Mutating an antibody Fv against an ATP-cone protein

The binder covers a largely helical surface of an ATP-cone domain-containing protein from Candidatus Curtissbacteria, where aromatic and small nonpolar side chains lie among glutamines and lysines. All structures and outcomes here are computed predictions, not experimental measurements.

Target: MRLQVIKRDSSVEDFDQDKIARVVTAAGLKPSEGLDLAIRIGQWVQILEKSQITTYALREKIIEELQKVNPTVTQFYSQYEKQKDASS

Starting binder: VH: QVQLVQSGAEVKKPGASVKVSCKASGYTFIYSVINWVRQAPGQGLEWIGWILIENGNTKYNEKFKGRVTMTRDTSISTAYMELSRLRSDDTAVYYCATPVFRGDGITLYWGQGTLVTVSS VL: DIQMTQSPSSLSASVGDRVTITCKASQNDFGDVAWFQQKPGKAPKALIYSTTNLQSGVPSRFSGSGSGTDFTLTISSLQPEDFATYYCQQNPFMGGTFGQGTKLEIK

Here is the predicted structure of the unmutated complex.
């Protein structure tokens, strides 16, 4: 089952576990931490058994998992996501 | 057209302080991190610290702790870096820099640089 | 205290050459790196972020690779405008350490 992510502008993109790893690592996680987090998100997505989720639902889950690993990186990730929202 | 525009060059004596400004435009300043980096003449790049604009949280390179203070004024989209107890080896070009997230990626923007000269 | 070591410190090359610059971190699992180009009297210009991602507007002859402790910037066919100093940096979003730089000169 291929999950799609519904963006703020109602466009869709495919769920991309590798992108999650890259984004959270860019925000400051170690590569191993970023990979592990992305794997947990992918597992959570499979449990949902849905064909679509919103970017807001995905972001909220990423923030939840980031907070368990590194609160400072969580702040950076949240700021960058807010910046993307404000510029669209 | 994201821009980071810095204040002009400064000449200071040892023991003085300098405050460099970095005015941002073309993106939503409050949701950003501003990094400060310096480069002594003929030398490489050296990270000084960052400030999260929304809440004012900072992190400083240990080399500068106790001498550096980073602040911001969100009403004029401006970040500041103040370095105190200046020494001759603080002579450098000081840059502000920030990542900006756009729909198709991340772009790393730099200010034009501010030369600070410390001489007796 | 994390260190980034670039090699070589300087390099002479001809237009059309393939050039490789490496950056080595002092710790395993170091994180992503960014690559910057700097010309005299100018601010650095970002080329690569997150180890492999090309900045918008940067020519495709530039590429980045690496993981763990070893990271590489490659210029596949050197152009006259590529003569500059190149720096790597640990994760620029967190304000990481810079390498000491690699000066690329015309042969």
């Amino acid at each position: 089952m291929r999950l799609q992510v519904i963006k703020r502008d109602s466009s869709v993109e495919d769920f991309d576990q590798d992108k999650i790893a890259r984004v959270v690592t860019a925000a400051g996680l170690k590569p191993s931490e970023g990979l592990d987090l992305a794997i947990r998100i992918g597992q959570w997505v499979q449990i949902l058994e849905k064909s679509q989720i919103t970017t807001y639902a995905l972001r909220e889950k990423i923030i939840e998992e980031l907070q368990k690993v590194n609160p400072t990186v969580t702040q950076f990730y949240s700021q960058y996501e807010k910046q993307k929202d404000a510029s669209s | 057209q994201v821009q980071l525009v810095q204040s002009g060059a400064e000449v200071k004596k040892p023991g003085a302080s300098v405050k460099v400004s970095c005015k941002a435009s073309g993106y939503t300043f409050i949701y950003s991190v501003i990094n400060w980096v310096r480069q002594a003449p003929g030398q490489g790049l050296e990270w000084i610290g960052w400030i999260l604009i929304e809440n004012g949280n900072t992190k400083y390179n240990e080399k500068f702790k106790g001498r550096v203070t980073m602040t911001r004024d969100t009403s004029i989209s401006t970040a500041y870096m103040e370095l105190s107890r200046l020494r001759s080896d603080d002579t450098a070009v000081y840059y502000c820099a920030t990542p900006v997230f756009r729909g198709d990626g991340i772009t790393l923007y730099w200010g034009q640089g501010t030369l600070v000269t410390v001489s007796s | 205290d994390i260190q980034m070591t670039q090699s070589p410190s300087s390099l002479s090359a001809s237009v059309g050459d393939r050039v490789t610059i490496t950056c080595k971190a002092s710790q395993n699992d170091f994180g992503d790196v960014a690559w910057f180009q700097q010309k005299p009297g100018k601010a650095p210009k970002a080329l690569i972020y997150s180890t492999t991602n090309l900045q918008s507007g940067v020519p495709s002859r530039f590429s980045g690779s690496g993981s763990g402790t070893d990271f590489t910037l490659t210029i596949s066919s050197l152009q006259p405008e590529d003569f500059a100093t190149y720096y790597c940096q640990q994760n620029p979003f967190m304000g990481g350490t810079f390498g000491q730089g690699t000066k690329l000169e015309i042969k």

Numbering runs sequentially along each chain. Binder residues are marked VH or VL, and unmarked residues belong to the target. Each variant is made from, and compared with, the best design so far, called the incumbent.

Problem: VH Tyr31 in CDR-H1 rests against Lys82, Gln83 and Ala86, and VL Asp32 in CDR-L1 against Thr25. Does VH Y31N + VL D32S undermine what the incumbent does well?

Solution: Yes, predicted binding is far worse, and no reliable complex emerges. Shortening both side chains may remove needed packing.

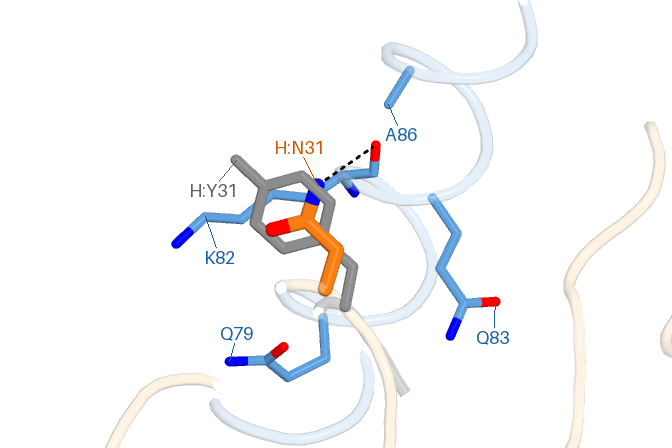
VH Y31N near Lys82, Gln83 and Ala86, with the old side chain gray, the new one orange and target residues blue. Here and below, any dashes link polar atoms that lie close in one sampled model; the discussion ignores those that don't recur across predictions.

Problem: VH Trp50 covers Thr72 and Phe76, VL Asp29 hydrogen-bonds to Ser32, and VL Asn91 to the Ala26 backbone. How does VH Y31L + VH W50Y + VL D29L + VL N91Y affect affinity?

Solution: Predicted affinity falls sharply, leaving the pose uncertain. Disturbed aromatic packing and lost hydrogen bonds could both contribute.

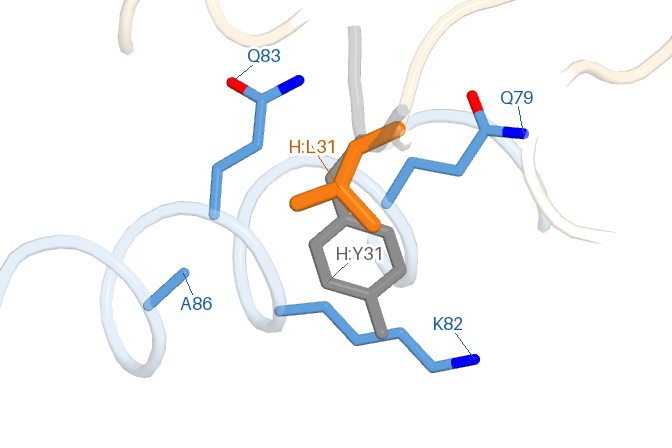
VH Y31L near Lys82, Gln83 and Ala86.

Problem: In CDR-H3, VH Pro99 grazes Tyr80 and Gln83, while VH Gly103 has no lasting contact. If I introduce VH P99A + VH G103D, does binding go down?

Solution: No, it is predicted to rise, and this variant becomes the incumbent. VH Ala99 only brushes Gln83, but VH Asp103 forms a salt bridge with Lys7. That charge pair plausibly helps, although neither mutation is tested alone.

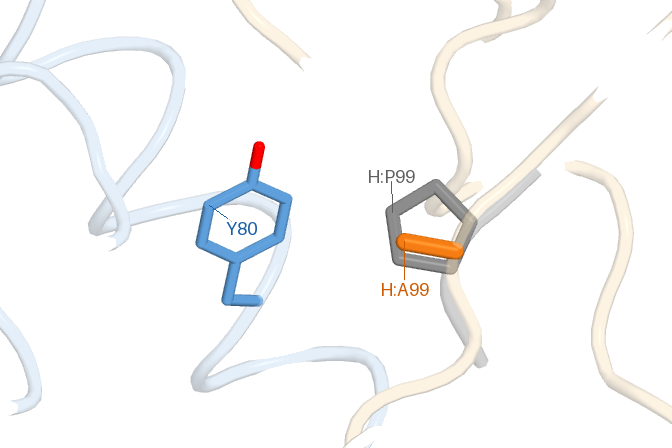
VH P99A beside Tyr80.

Problem: VH Arg102 brushes Lys84. In CDR-L3, VL Asn91 skims Thr25 through Gly28, and VL Phe93 lies against Ala26 and Phe76. Does VH R102K + VL N91D + VL F93P undermine the incumbent?

Solution: Yes, modelled binding weakens. VL Pro93 keeps only Phe76, and VH Lys102 and VL Asp91 make no stable contact, so thinner coverage around Ala26 may be responsible.

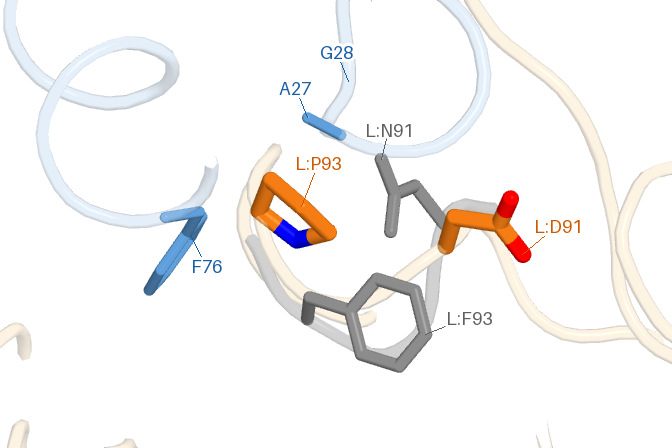
VL F93P + VL N91D near Ala27, Gly28 and Phe76, with the old binder laid onto the new pose.

Problem: VH Asp103 pairs with Lys7, and VL Gly31 grazes Pro31. What does VH D103E + VL G31N do to affinity?

Solution: Predicted affinity decreases. VH Glu103 keeps the salt bridge and VL Asn31 still grazes Pro31, so the contacts do not explain the loss.

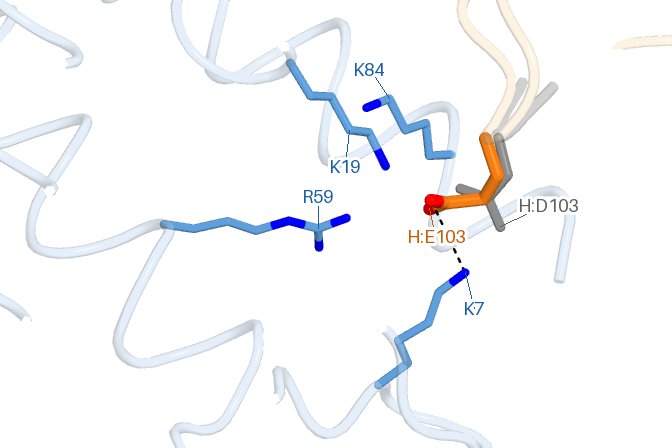
VH D103E among Lys7, Lys19, Arg59 and Lys84.

Problem: VH Ser32 lightly touches Gln79 and Gln83, as VH Arg102 does Lys84 and VL Gly31 does Pro31. If I introduce VH S32P + VH R102I + VL G31Y, does binding go down?

Solution: Yes, predicted binding drops steeply, with no dependable pose. Adding a proline and replacing a glycine may distort the loops.

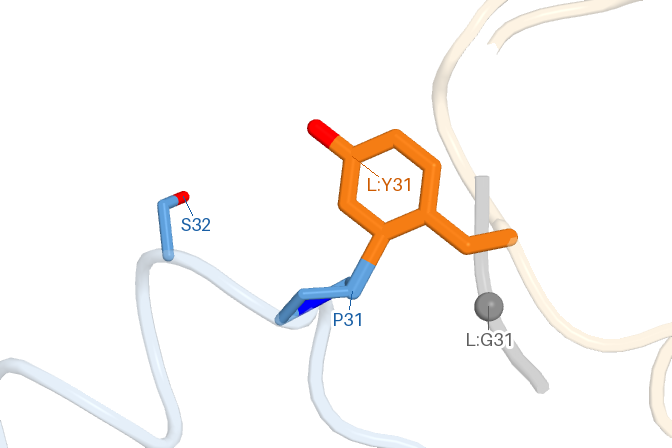
VL G31Y beside the target's Pro31 and Ser32.

Problem: VH Tyr27 and VH Val100 skim Gln83, VH Thr28 meets Ala86, and VL Asp29 lies against Lys30 while hydrogen-bonding to Ser32. Does VH Y27H + VH T28I + VH V100G + VL D29K undermine the incumbent?

Solution: Yes, computed binding is far weaker. VH Ile28 still meets Ala86, but the bonds to Ser32 vanish, as does the backbone hydrogen bond from VH Tyr31 to Gln83. VL Lys29 may repel Lys30, and glycine may loosen CDR-H3.

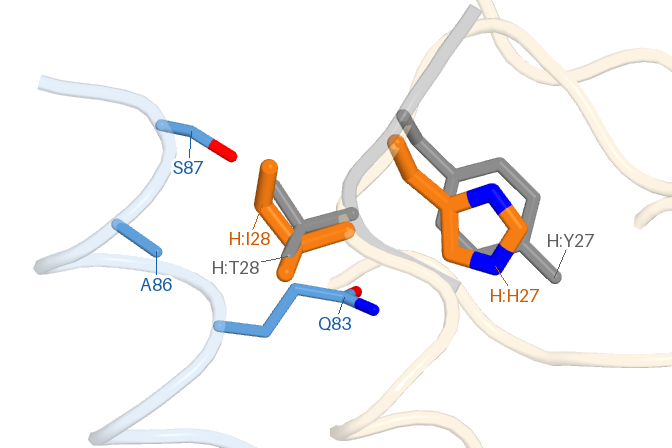
VH T28I + VH Y27H near Gln83, Ala86 and Ser87.

Problem: VH Phe101 nestles against Tyr80 and Lys84, and VH Ala99 brushes Gln83. VL Asp29 and VL Gly31 face the stretch from Lys30 to Ser32. How does VH A99D + VH F101Y + VL D29T + VL G31N affect affinity?

Solution: Expected affinity decreases greatly, and the binder finds no convincing placement. Added polarity near Tyr80 is one possible cause among several.

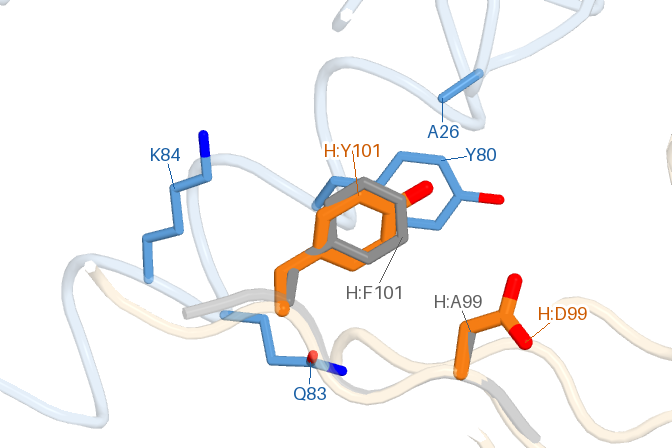
VH F101Y + VH A99D, laid onto the earlier pose, near Ala26, Tyr80, Gln83 and Lys84.

Problem: VL Phe93 contacts Ala26 and Phe76, and VL Met94 contacts Gly28, Thr72, Val73 and Phe76. VH Arg102 grazes Lys84, while VL Asn53 in CDR-L2 has no steady partner. If I introduce VH R102E + VL N53T + VL F93P + VL M94L, does binding go down?

Solution: No, predicted binding goes up, and all four mutations carry forward. VL Pro93 fits against Ala27, Gly28 and Phe76, and VL Leu94 against Gly28, Val73 and Phe76. VH Asp103 adds a salt bridge to Lys19, though it nears the like-charged Glu13, and VL Asp29 loses its bonds to Ser32. Compact nonpolar packing and a more acidic CDR-H3 may suit this surface, but VL F93P also appeared in a weaker variant, so context seems to matter.

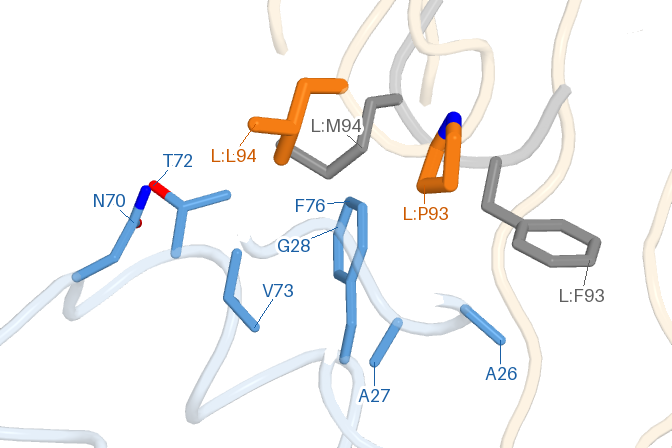
VL M94L + VL F93P near Ala27, Gly28, Val73 and Phe76.

Problem: VH Tyr31 now spans Gln79, Lys82, Gln83 and Ala86, with VH Ser32 grazing both glutamines. Does VH Y31R + VH S32E undermine the incumbent?

Solution: Yes, modelled binding is far poorer, with no trustworthy pose. Arginine may be repelled by Lys82, and glutamate may crowd the helix.

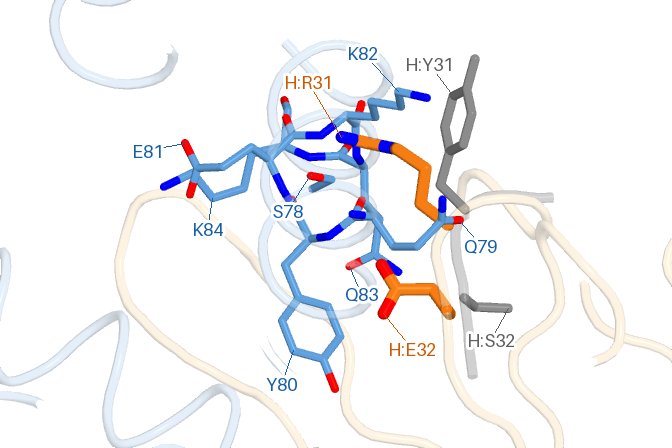
VH Y31R + VH S32E, laid onto the earlier pose, along Ser78 through Lys84.

Problem: VH Tyr31 lies along that helix, and VL Leu94 covers Gly28, Val73 and Phe76. What does VH Y31S + VL L94E do to affinity?

Solution: Predicted affinity decreases. VH Ser31 keeps the backbone hydrogen bond but gives up Gln79 and Ala86, while VL Glu94 retains only Phe76. Serine probably covers too little, and a charge is likely ill suited to the nonpolar patch.

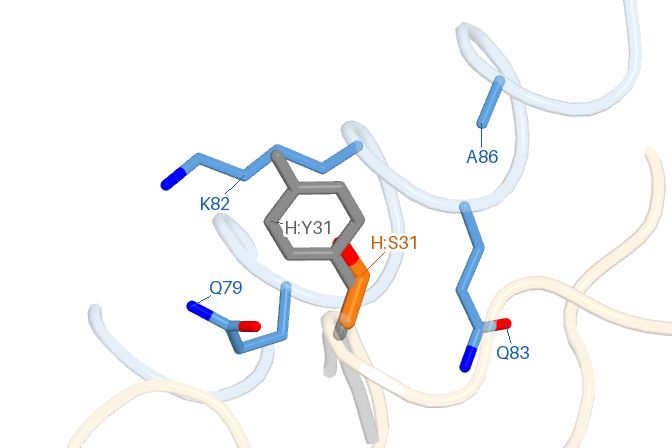
VH Y31S near Gln79, Lys82, Gln83 and Ala86.

Problem: In CDR-H2, VH Leu52 sits against Gln75, Phe76 and Gln79, and VH Asn57 hydrogen-bonds to Gln75. VH Ile106 in CDR-H3 makes no lasting contact. If I introduce VH L52I + VH N57Y + VH I106P, does binding go down?

Solution: No, computed binding improves, giving a new incumbent. VH Ile52 keeps the same partners, VH Tyr57 merely brushes Gln75, and VL Leu94 gains Thr72. VH Pro106 might stiffen its loop without touching the target, but the contacts offer no clear explanation.

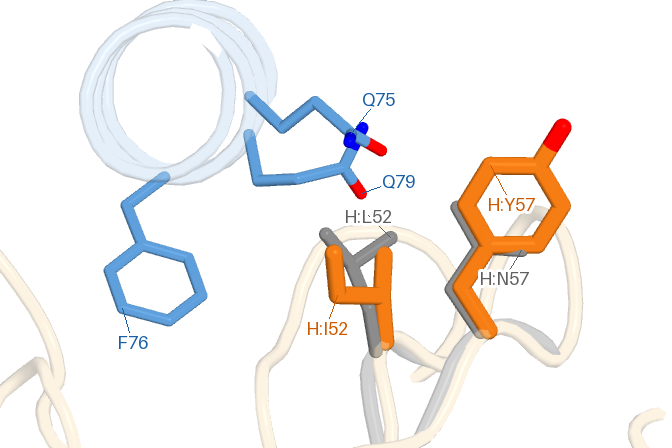
VH L52I + VH N57Y near Gln75, Phe76 and Gln79.

Problem: VH Tyr31 and VH Ile52 press on the helix from Gln75 to Ala86. VH Tyr27 skims Gln83, and VL Phe30 skims Lys30 and Pro31. Does VH Y27F + VH Y31H + VH I52M + VL F30L undermine the incumbent?

Solution: Yes, predicted binding weakens. VH His31 gains a hydrogen bond to Gln79 but loses Ala86, while the other new residues keep the old partners. The larger ring's packing may be worth more than the added bond.

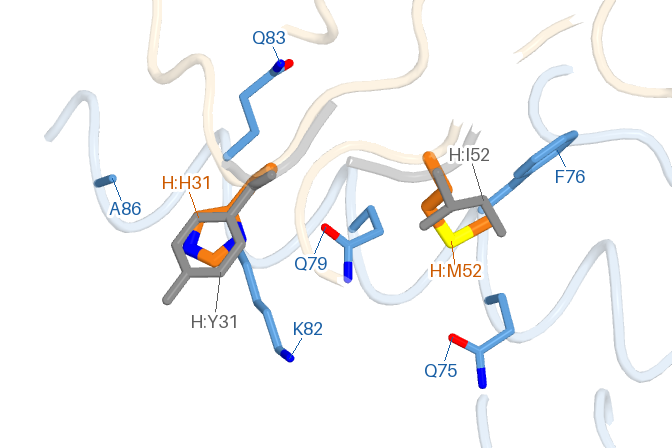
VH Y31H + VH I52M near Phe76, Gln79, Lys82 and Gln83.

Problem: VH Ile30 grazes Gln79, and VH Tyr31 contacts Lys82, Gln83 and Ala86. How does VH I30T + VH Y31F affect affinity?

Solution: Predicted affinity shows no discernible change, so the incumbent stays. VH Thr30 and VH Phe31 reproduce the old contacts, suggesting that the tyrosine hydroxyl is dispensable.

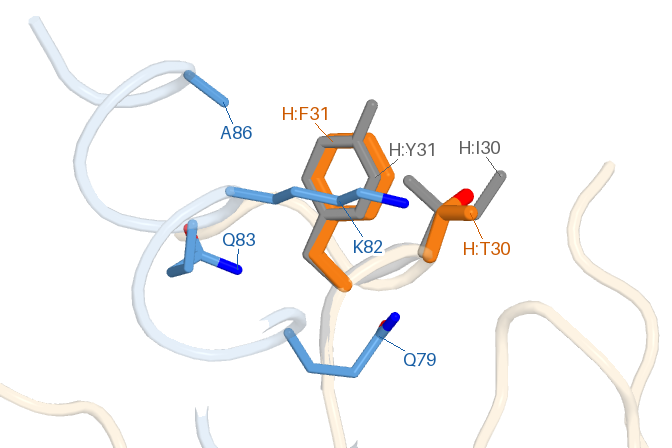
VH Y31F + VH I30T near Gln79, Lys82, Gln83 and Ala86.

Problem: VH Asp103 pairs with Lys7 and Lys19, VL Asp32 now rests on Pro31, and VL Asn91 grazes Gly28. If I introduce VH D103T + VL D32L + VL N91G, does binding go down?

Solution: Yes, modelled binding drops sharply. VH Thr103 and VL Gly91 have no steady partners, VL Leu32 shifts to Thr25, and some packing at Ala26 and Ala27 disappears. The missing salt bridges probably contribute.

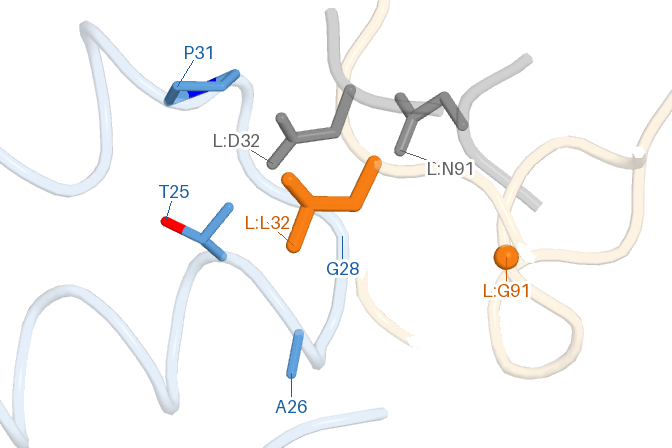
VL D32L + VL N91G near Thr25, Ala26, Gly28 and Pro31.

Problem: VH Tyr31 and VH Ile52 line the helix, and VH Asp103 holds Lys7 and Lys19. Does VH Y31F + VH I52A + VH D103Q undermine the incumbent?

Solution: Yes, predicted binding is far worse, and no pose can be trusted. Since VH Phe31 was tolerated earlier, the likelier causes are lost bulk over Phe76 and lost charge.

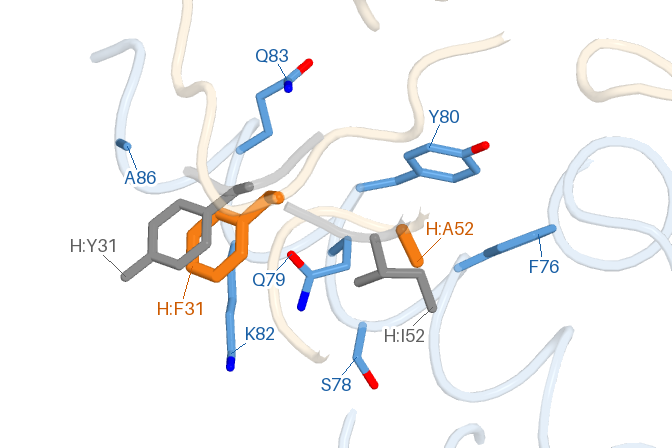
VH Y31F + VH I52A, laid onto the earlier pose, near Phe76, Gln79, Lys82 and Gln83.

Problem: VH Tyr31 meets Lys82, Gln83 and Ala86, and VL Asp32 meets Pro31. What does VH Y31F + VL D32P do to affinity?

Solution: Expected affinity decreases. VH Phe31 again preserves the contacts, which points to VL Pro32. It moves to Thr25, and although VL Asp29 regains Ser32, CDR-L3 loses packing at Gly28 and Thr72, suggesting a less favorable seating of VL.

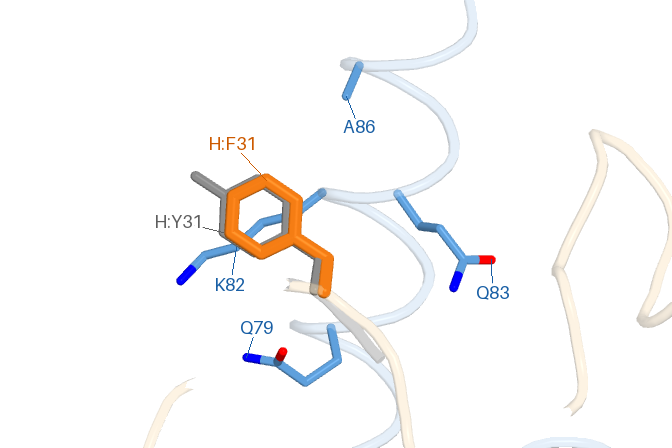
VH Y31F near Lys82, Gln83 and Ala86.

Problem: VH Tyr57 brushes Gln75, VH Asp103 pairs with Lys7 and Lys19, and VL Leu94 covers Thr72, Val73 and Phe76. If I introduce VH Y57N + VH D103G + VL L94M, does binding go down?

Solution: Yes, it is predicted to drop. VH Asn57 only brushes Gln75, VH Gly103 forms no salt bridge, and VL Met94 keeps just Thr72. VH Asp104 picks up Lys19, apparently without making up for the lost charge pairing and packing.

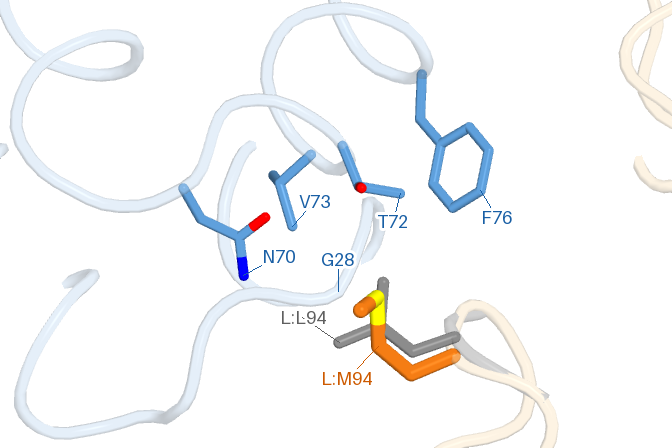
VL L94M near Thr72, Val73 and Phe76.

The best design overall carries VH L52I + N57Y + P99A + R102E + G103D + I106P and VL N53T + F93P + M94L. It has a confidently modelled interface and is predicted to bind far better than the starting design.

Final binder: VH: QVQLVQSGAEVKKPGASVKVSCKASGYTFIYSVINWVRQAPGQGLEWIGWIIIENGYTKYNEKFKGRVTMTRDTSISTAYMELSRLRSDDTAVYYCATAVFEDDGPTLYWGQGTLVTVSS VL: DIQMTQSPSSLSASVGDRVTITCKASQNDFGDVAWFQQKPGKAPKALIYSTTTLQSGVPSRFSGSGSGTDFTLTISSLQPEDFATYYCQQNPPLGGTFGQGTKLEIK

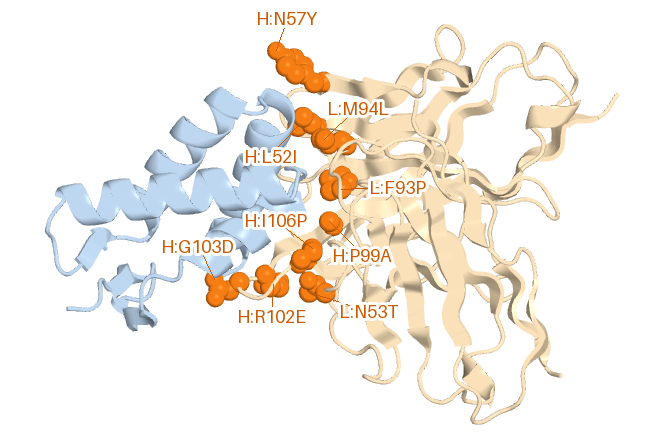
The whole final complex, with the target pale blue, the binder pale orange and side chains that differ from the start as orange spheres.

The predictions favor nonpolar cover around Phe76, supplied by VH Val33, VH Trp50, VH Ile52, VL Pro93 and VL Leu94, with VH Phe101 against Ala26 and Tyr80. They favor tyrosine or phenylalanine at VH position 31, lying along Lys82, Gln83 and Ala86, and aspartate at VH position 103, facing Lys7 and Lys19. Polar contacts complete the modelled interface, with VH Glu54 engaging Gln79 and Lys82, and VH Asn55 engaging Gln75.

Because the mutations come in groups, the cautions are inferences. The predictions disfavor small or positive side chains at VH position 31, alanine at VH position 52, loss of the aspartate at VH position 103, an acid at VL position 94, and replacement of VH Ser32 or VL Asp32.